# A minibinder for a Bacillota N-acetyltransferase domain

How can a helical protein grip a surface where aromatic and aliphatic side chains lie among charges and exposed backbone? It must cover the greasy groups while offering the polar ones something in exchange for the water they lose. That is the problem posed by this site on an N-acetyltransferase domain-containing protein from Bacillota.

Target sequence: MYRYLVNPQLDFDQVLALYQAVGWTNYTDQPDRLRQGLDQSLYVLACMDQDRLVGLLRCVGDGATIIFIQDILVLPDYQRQGIGTELLSQTLATYSKVYQMHLCTDDTAKTRAFYESMGFVDLNDWQCLTYTYAPENNQ

Starting minibinder, 93 residues long: SNLTPEEIQAIKLERMYASIMKVLAFRQGDIDRKLFALAEAKINQLNWGIGLFRGHAEAFGDPKFLRYLAELESIFESLKEEWERKKEEAERQ

In silico complex, binder last:
């Protein structure tokens, strides 16, 4: 069965391979920045198939009042096996006392169904706005 | 649309109430089958959401939404009592 490791020392080549396999080239194009992000993360939960990194969840935050789930990745060949569910479930259990547990994700029916099945709420339904800094309108 | 700001807010409150009720209903599976930490996370999420609803419902002032708030609070208190009871039973074992 798969092993789930909290804040493990990871082979960075395997980390790059995982991010590459899911197509997150904005991270893999800047490997030093990805390494810094992993090093500064509050919580990294790794799913291992023996010695192989097959899934990852990464959080930032203070661990007391808020966490933000920044990355959830599973190798394509390992998807649909409950790895993403287990990564998220362990994270929710670990940080059960914080006031806010947030993430951002794509607005697709599949993704919406997944997070709502785990008890997440579309913040728009609770009259909460989220903003991102996007200065591309520098005209 | 020709909706007034008050009519828009009433629609938003209905949607918010329905969303909170859905989360309240979901808690059943967590308490019965999952770690109590997952139930605690749901309770914290609900505490925040009901607090937001309270602020909006009180500011809006329509008695309908104050009745919704009272209902949400009653169901939430029952959920918290059930969770505490099950947590104490598990700790005695």
């Amino acid at each position: 069965m798969y092993r789930y490791l909290v804040n493990p020392q990871l082979d960075f080549d395997q980390v790059l391979a995982l991010y590459q396999a899911v197509g997150w080239t904005n991270y893999t194009d800047q490997p030093d920045r990805l390494r810094q992000g992993l090093d500064q993360s509050l919580y990294v939960l790794a799913c291992m198939d023996q010695d192989r990194l097959v899934g990852l969840l990464r959080c930032v935050g203070d661990g007391a009042t808020i966490i933000f789930i920044q990355d959830i990745l599973v190798l394509p060949d390992y998807q649909r096996q409950g790895i993403g569910t287990e990564l998220l479930s362990q994270t929710l259990a670990t940080y059960s006392k914080v006031y806010q547990m947030h993430l951002c994700t794509d607005d697709t029916a599949k993704t919406r169904a997944f997070y709502e099945s785990m008890g997440f709420v579309d913040l728009n339904d609770w009259q909460c706005l989220t903003y991102t800094y996007a200065p591309e309108n520098n005209q | 649309s020709n909706l007034t700001p008050e009519e828009i807010q009433a629609i938003k409150l209905e949607r918010m109430y329905a969303s909170i009720m859905k989360v309240l209903a979901f808690r059943q599976g967590d308490i019965d089958r999952k770690l109590f930490a997952l139930a605690e996370a749901k309770i914290n999420q609900l505490n925040w959401g009901i607090g937001l609803f309270r602020g909006h419902a009180e500011a809006f002032g329509d008695p309908k939404f104050l009745r919704y708030l009272a209902e949400l609070e009653s169901i939430f208190e029952s959920l918290k009592e059930e969770w505490e009871r099950k947590k104490e039973e598990a700790e005695r074992q």

All structures and outcomes here are computed, not measured, with each effect coming from a comparison of predicted interfaces. Each mutant is made from, and compared with, the best design so far, called the parent. Changes are always in the binder, and the target's residues are identified as such.

## Helix 1 and the edges of the interface

What happens when arginine 15 is changed to lysine? Predicted affinity is about the same, and the parent stays. From helix 1, either side chain lies against target Asp125 and forms a salt bridge with it, so the two positive groups appear interchangeable here.

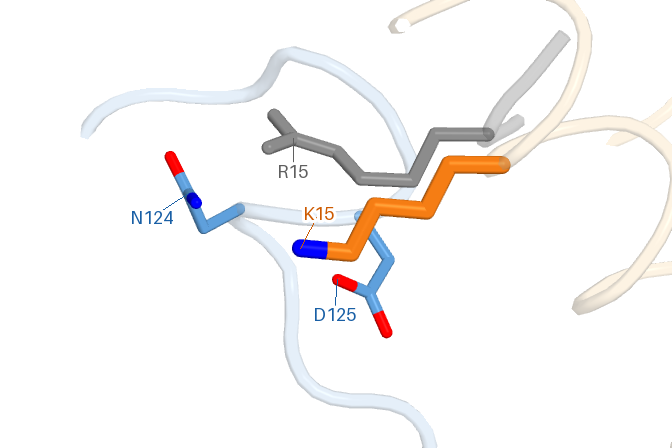
Arginine 15 to lysine, with the old side chain in gray, the new one in orange, and target Asn124 and Asp125 in blue. The close-ups each come from a single predicted structure, whose polar contacts are dashed; the description keeps to bonds found in a majority of the models.

How does a mutant combining lysine 12 to threonine, leucine 13 to threonine and asparagine 44 to tyrosine fare? It ranks lower. In the parent, Lys12 rests on target Gln127, Leu13 grazes it, and Asn44 on helix 2 hydrogen-bonds to the backbone of target Ser96. The mutant cannot be placed reliably on the target, so its contacts offer no explanation.

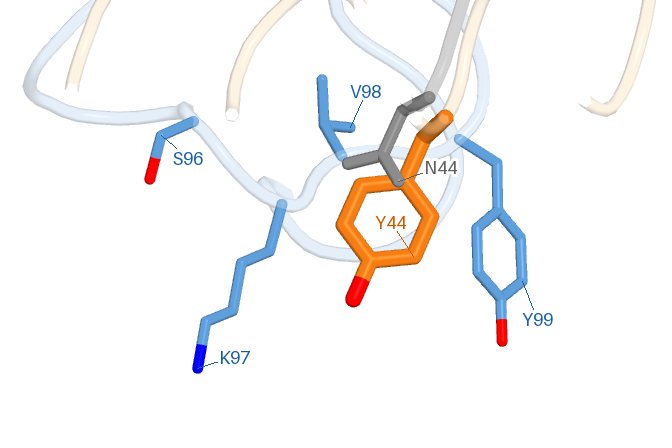
Asparagine 44 to tyrosine, with target Ser96, Lys97, Val98 and Tyr99.

What follows from methionine 16 to glutamine, lysine 22 to arginine and arginine 33 to lysine, all in helix 1? Predicted affinity is higher, and this mutant becomes the parent. Met16 lay against target Trp126 and Gln127; Gln16 still touches Trp126 and adds hydrogen bonds to its backbone and to Gln127. Lys22 only brushed target Glu116, whereas Arg22 forms a salt bridge with target Asp125 as Arg15 loses its own. Position 33 has no lasting contact either way. The new polar pairings may help, but no single change can be credited.

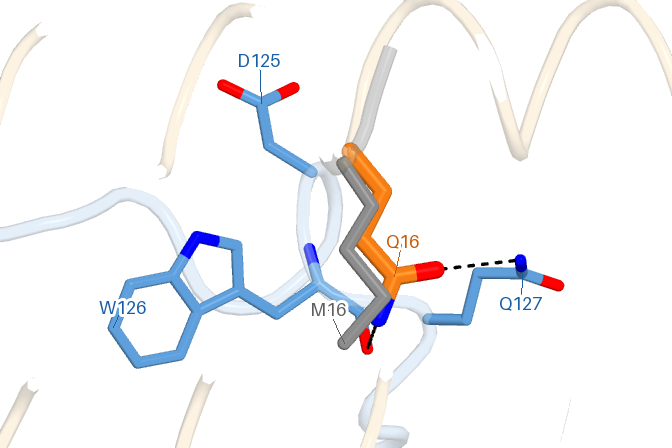
Methionine 16 to glutamine, with target Asp125, Trp126 and Gln127.

## Outside the contact surface

Where do isoleucine 8 to glutamate, alanine 59 to glutamate and isoleucine 75 to arginine, one in each helix, leave the design? It ranks below the parent. None of these positions holds a contact with the target before or after. Replacing hydrophobic side chains with charges might disturb the binder's own packing, but the interface does not explain the result.

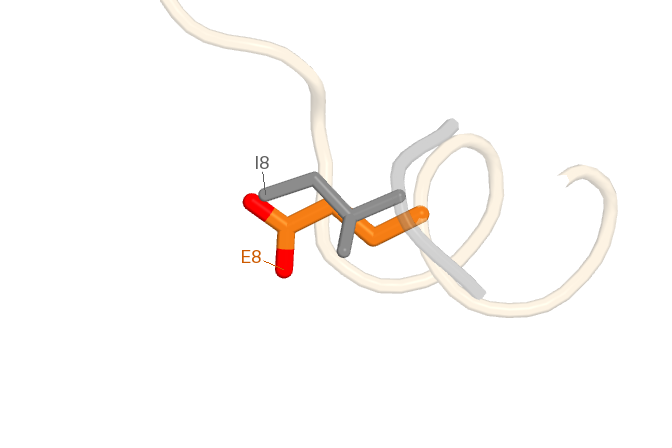
Isoleucine 8 to glutamate, with no target residue near enough to be drawn.

What does arginine 27 to alanine do? The mutant ranks higher and is carried forward as the parent. Neither residue steadily touches the target, so contacts cannot account for the gain. Alanine favors helices and removes a positive charge here, either of which might act indirectly.

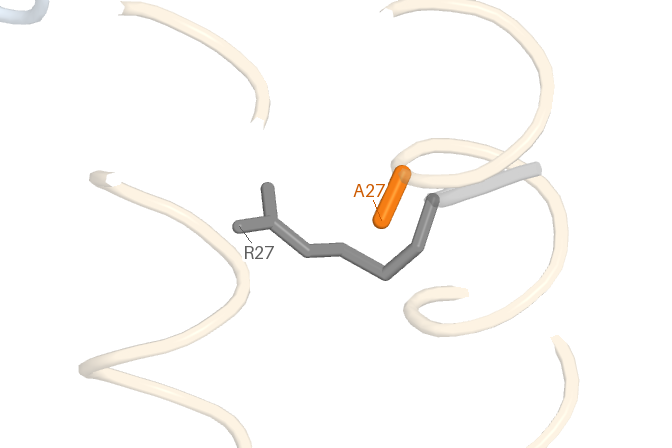
Arginine 27 to alanine, with no target residue within drawing range.

## Around target Trp126 and Gln127

How does the design respond to tryptophan 48 to arginine with glycine 49 to tyrosine, in helix 2? Predicted affinity is far lower. Trp48 spans target Gln100, His102, Leu123, Trp126 and Cys128, whereas Arg48 lies against target Tyr99 and bonds to its backbone. Gly49 hardly reached target Trp126; Tyr49 meets target Val121 and Trp126 and bonds to the Gly119 backbone. Helix 1 gains some contacts but loses hydrogen bonds from Gln16 and Ser19. Losing the broad indole ring is a plausible cause, though the added bulk at 49 may share the blame.

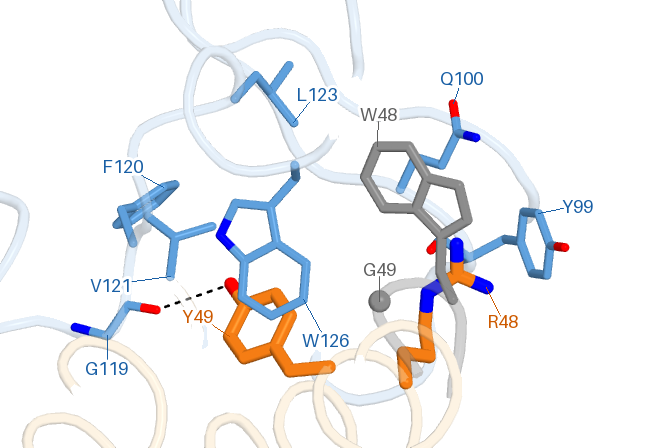
Tryptophan 48 to arginine and glycine 49 to tyrosine, with target residues including Tyr99, Gln100, Val121, Leu123 and Trp126.

What about asparagine 47 to aspartate together with histidine 56 to asparagine? The ranking holds level, and the parent is kept. Position 47 stays clear of the target, while Asn56 only skims target Trp126 and Gln127 where His56 rested on Gln127. That contact seems to contribute little.

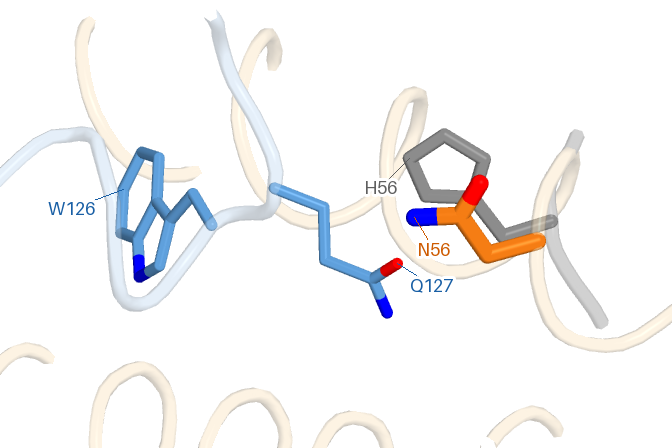
Histidine 56 to asparagine, with target Trp126 and Gln127.

What comes of glutamine 9 to serine, leucine 13 to histidine and glutamine 45 to leucine? This mutant ranks lower. Ser9 loses the hydrogen bond to target Gln127, which position 13 still only grazes. Leu45 touches target Trp126 but cannot replace the bond that Gln45 makes in this parent to the backbone of target Tyr99. Trp48 also parts from target Cys128. The missing amide bonds may explain the drop, although the changes are not separated.

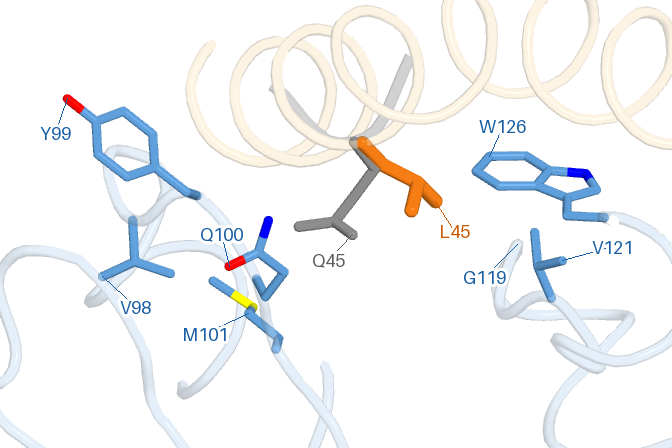
Glutamine 45 to leucine, with target residues including Tyr99, Gly119 and Trp126.

How does alanine 59 to glutamate fare alone? Predicted affinity is essentially unchanged, so Ala59 stays. Neither side chain engages the target from this helix 2 position. The earlier loss involving Glu59 therefore probably arose from the isoleucine replacements or from the combination.

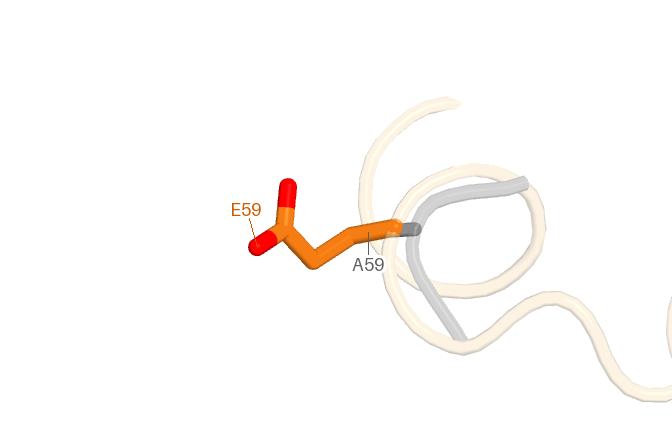
Alanine 59 to glutamate, with no target residue close enough to show.

What is the effect of reverting glutamine 16 to methionine? The mutant ranks alongside the parent, which keeps Gln16. Met16 retains the contact with target Trp126 but gives up the hydrogen bond to target Gln127. Meanwhile, Gln45 gains contact with that tryptophan and a bond to the backbone of target Gly119. The Gln16 bond appears either dispensable or compensated.

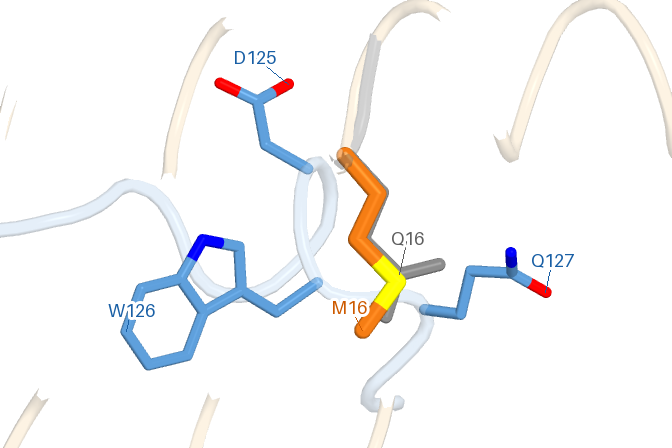
Glutamine 16 to methionine, with target Asp125, Trp126 and Gln127.

## Along helix 2, from target Ala93 to Gln127

How do alanine 41 to leucine and histidine 56 to glutamine affect the design? It ranks far lower. Ala41 sits against target Ser96, and Leu41 additionally reaches target Leu92 and Met101, with a new backbone bond to Ser96. However, Ala37 leaves target Ala93, Leu38 leaves target Ser89, and Glu40 loses its bond to target Ser96. Gln56 preserves the contact with target Gln127, so the likelier cause is that leucine wedges its neighbors away.

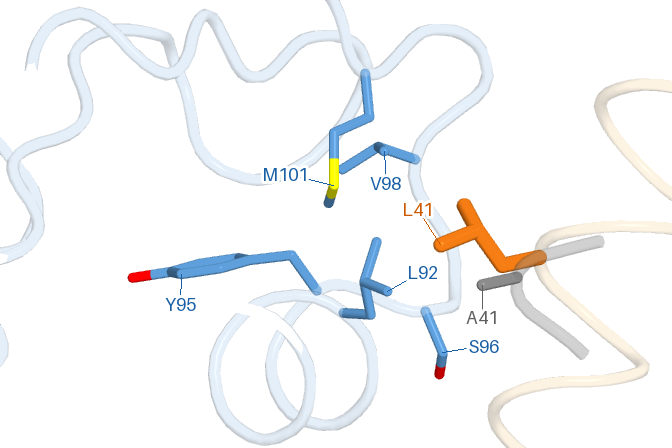
Alanine 41 to leucine, with target Leu92, Tyr95, Ser96, Val98 and Met101.

What if glutamine 16 to methionine is paired with histidine 56 to lysine? There is no clear shift in predicted affinity, and the parent stands. Met16 again keeps target Trp126 and loses the bond to target Gln127, while Gln45 picks up target Gly119 and Trp126. Lys56 lies against target Gln127 as histidine did, which suggests a tolerant position.

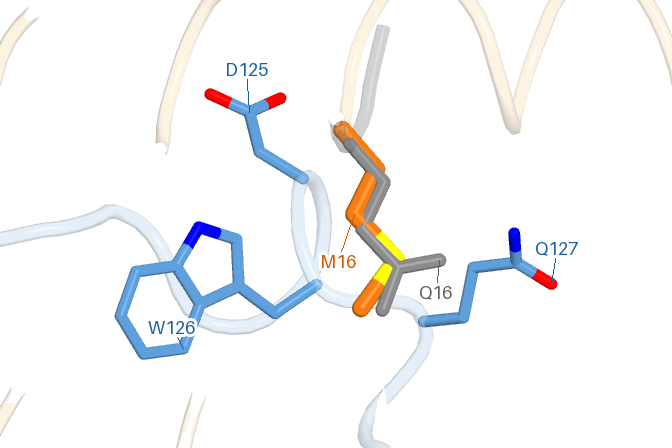
Glutamine 16 to methionine, beside target Asp125, Trp126 and Gln127.

What does asparagine 44 to tyrosine do by itself? It ranks about the same and is not adopted. The ring keeps contact with target Lys97 and adds target Tyr99, perhaps offsetting the lost bond to the backbone of target Ser96. Nearby, Ala41 gains a backbone bond to that serine, and Glu40 exchanges its salt bridge with target Lys97 for simple contact. The earlier loss involving Tyr44 now points toward the threonines, although the parent has since changed.

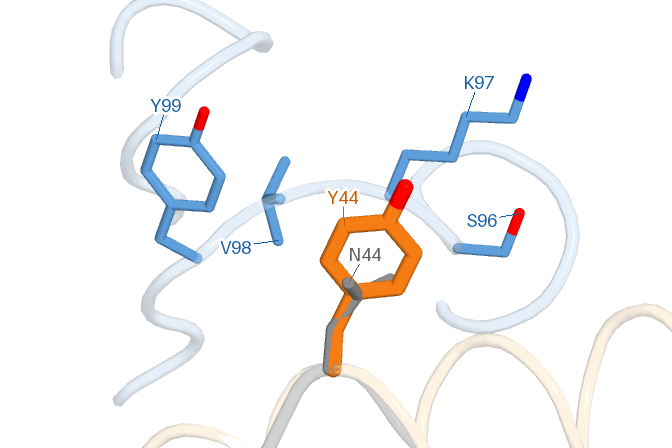
Asparagine 44 to tyrosine, beside target Ser96, Lys97, Val98 and Tyr99.

Where does a mutant with lysine 12 to leucine and alanine 37 to isoleucine land? Its predicted affinity is lower. Position 12 still touches target Gln127, and position 37 still touches target Ala93, so the contacts leave this unexplained. Branched isoleucine may fit less comfortably than alanine, or leucine may suit its polar neighbor poorly.

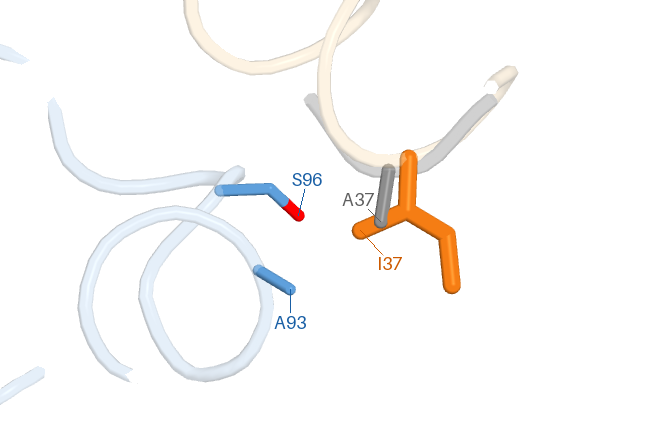
Alanine 37 to isoleucine, with target Ala93 and Ser96.

## The target's helices and the Asp125 edge

What results from glutamine 16 to methionine with phenylalanine 26 to methionine? The ranking hardly moves, leaving the parent in place. From helix 1, Phe26 covers target Glu116, Ser117 and Gly119, while Met26 covers target Ser117, Met118 and Gly119. Met16 touches target Trp126 and Gln127 without a hydrogen bond, and Gln45 again gains target Gly119 and Trp126. An aromatic ring at 26 seems unnecessary.

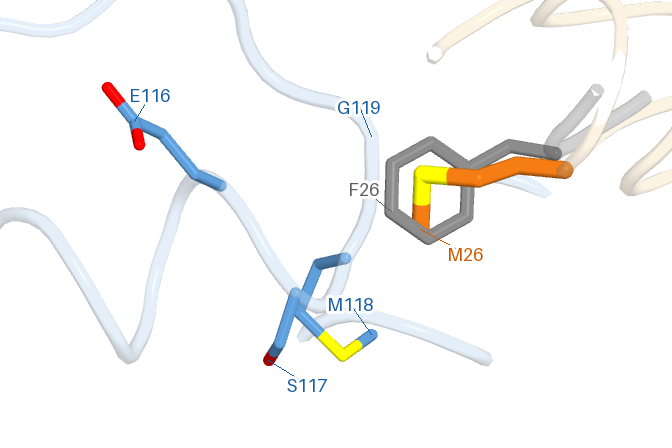
Phenylalanine 26 to methionine, with target Glu116, Ser117, Met118 and Gly119.

How do glutamine 9 to leucine and serine 19 to histidine fare together? Predicted affinity is much lower. Leu9 cannot make the side-chain hydrogen bond to target Gln127 and scarcely reaches it. Ser19 bonded to target Trp126, whereas the larger His19 leans on and bonds to target Asp125. The new pairing apparently fails to replace the old ones, but either change could dominate.

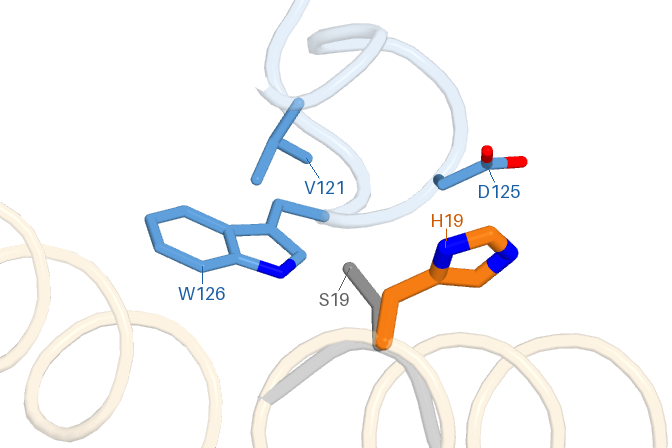
Serine 19 to histidine, with target Val121, Asp125 and Trp126.

What happens with alanine 41 to tyrosine alone? The mutant ranks far below the parent. Tyr41 extends beyond alanine's partner, target Ser96, to target Leu92 and Met101, while Trp48 loses target Gln100 and His102. This isolates position 41 and agrees with the leucine mutant: bulk here probably keeps helix 2 from seating, even as it adds local contacts.

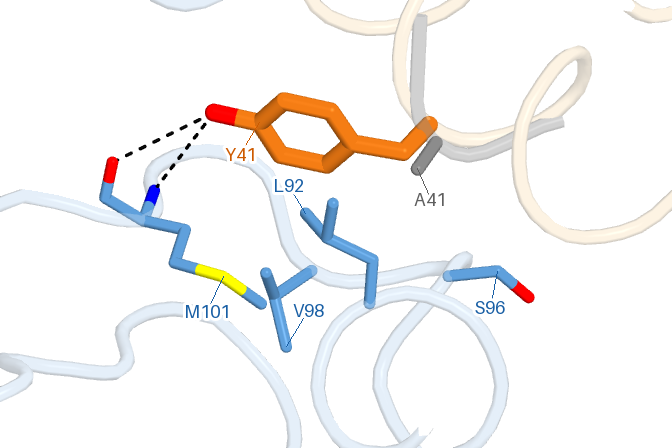
Alanine 41 to tyrosine, with target Leu92, Ser96, Val98 and Met101.

What does reverting arginine 22 to lysine do? Predicted affinity stays level, and Arg22 is retained. In this parent, arginine bonds to the backbone of target Glu116; lysine forms a salt bridge with the same residue. Since neither this reversion nor the one at 16 has a clear cost alone, the earlier gain involving both positions remains unassigned.

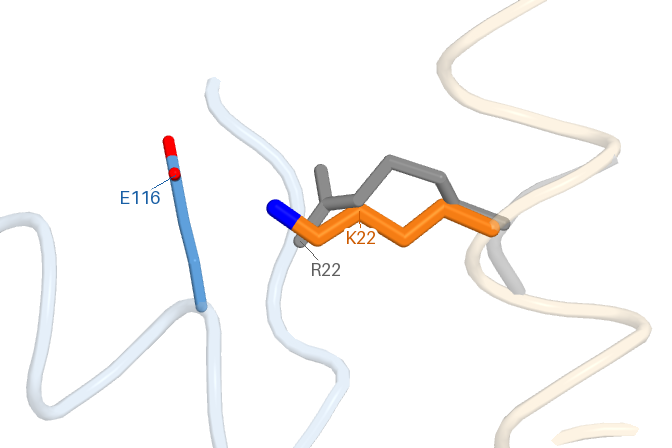
Arginine 22 to lysine, with target Glu116.

How does phenylalanine 26 to leucine perform with histidine 56 to lysine? The mutant ranks higher and becomes the parent. Leu26 only brushes target Glu116, Ser117 and Gly119, which phenylalanine covered, and Lys56 maintains contact with target Gln127. Arg22 settles against target Glu116, Gln45 gains target Trp126 and a bond to the Gly119 backbone, and Trp48 loses target Cys128. Lys56 brought no gain alongside Met16, so the smaller residue at 26 may be letting its neighbors settle, but Leu26 is never tested alone.

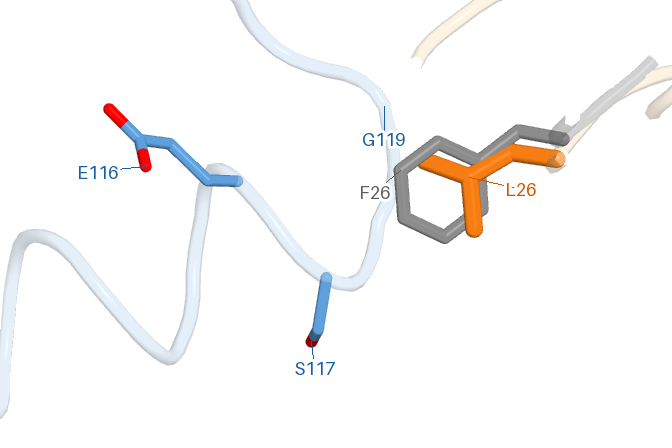
Phenylalanine 26 to leucine, with target Glu116, Ser117 and Gly119.

## The whole interface

This last parent is the best design overall, ranking far higher than the start and with a confidently predicted interface. It carries Gln16, Arg22, Leu26, Ala27, Lys33 and Lys56.

Final sequence: SNLTPEEIQAIKLERQYASIMRVLALAQGDIDKKLFALAEAKINQLNWGIGLFRGKAEAFGDPKFLRYLAELESIFESLKEEWERKKEEAERQ

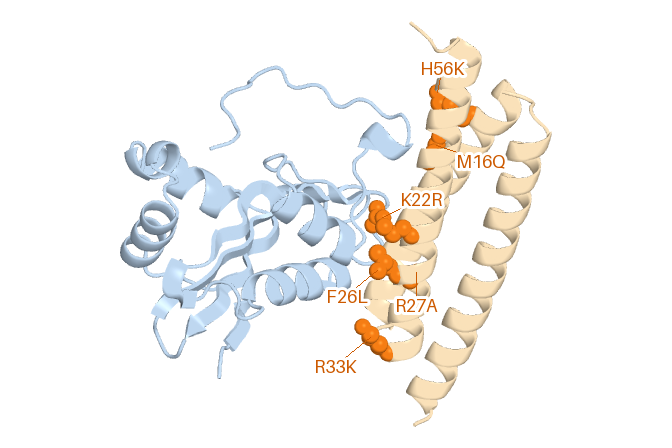
The final complex, with the target in pale blue, the binder in pale orange, and side chains that differ from the start as orange spheres.

The predictions favor a binder that surrounds target Trp126. A large aromatic at 48 reaches it along with target Gln100, His102 and Leu123, supported by hydrophobic Ile20 and Leu52. Around this center they favor hydrogen-bonding side chains: a small hydroxyl at 19 for target Trp126, and amides at 9 and 45 for target Gln127 and the exposed backbone. The preferences at 9, 19, 45 and 48 rest on combined changes, and positions 20 and 52 are never varied.

The clearest predicted preference is for a small residue at 41, opposite target Ser96, with weaker evidence for alanine at 37 and lysine at 12. There is more freedom elsewhere: arginine or lysine at 15 and 22, glutamine or methionine at 16, asparagine or tyrosine at 44, and several polar residues at 56. Alanine at 27 is favored, as is leucine at 26 paired with lysine at 56.

The predictions argue against bulk at 41, against exchanging Trp48 for a charge while enlarging 49, against removing the hydrogen bonds from 9 together with those from 19 or 45, and against charging both Ile8 and Ile75, even though they lie outside the interface.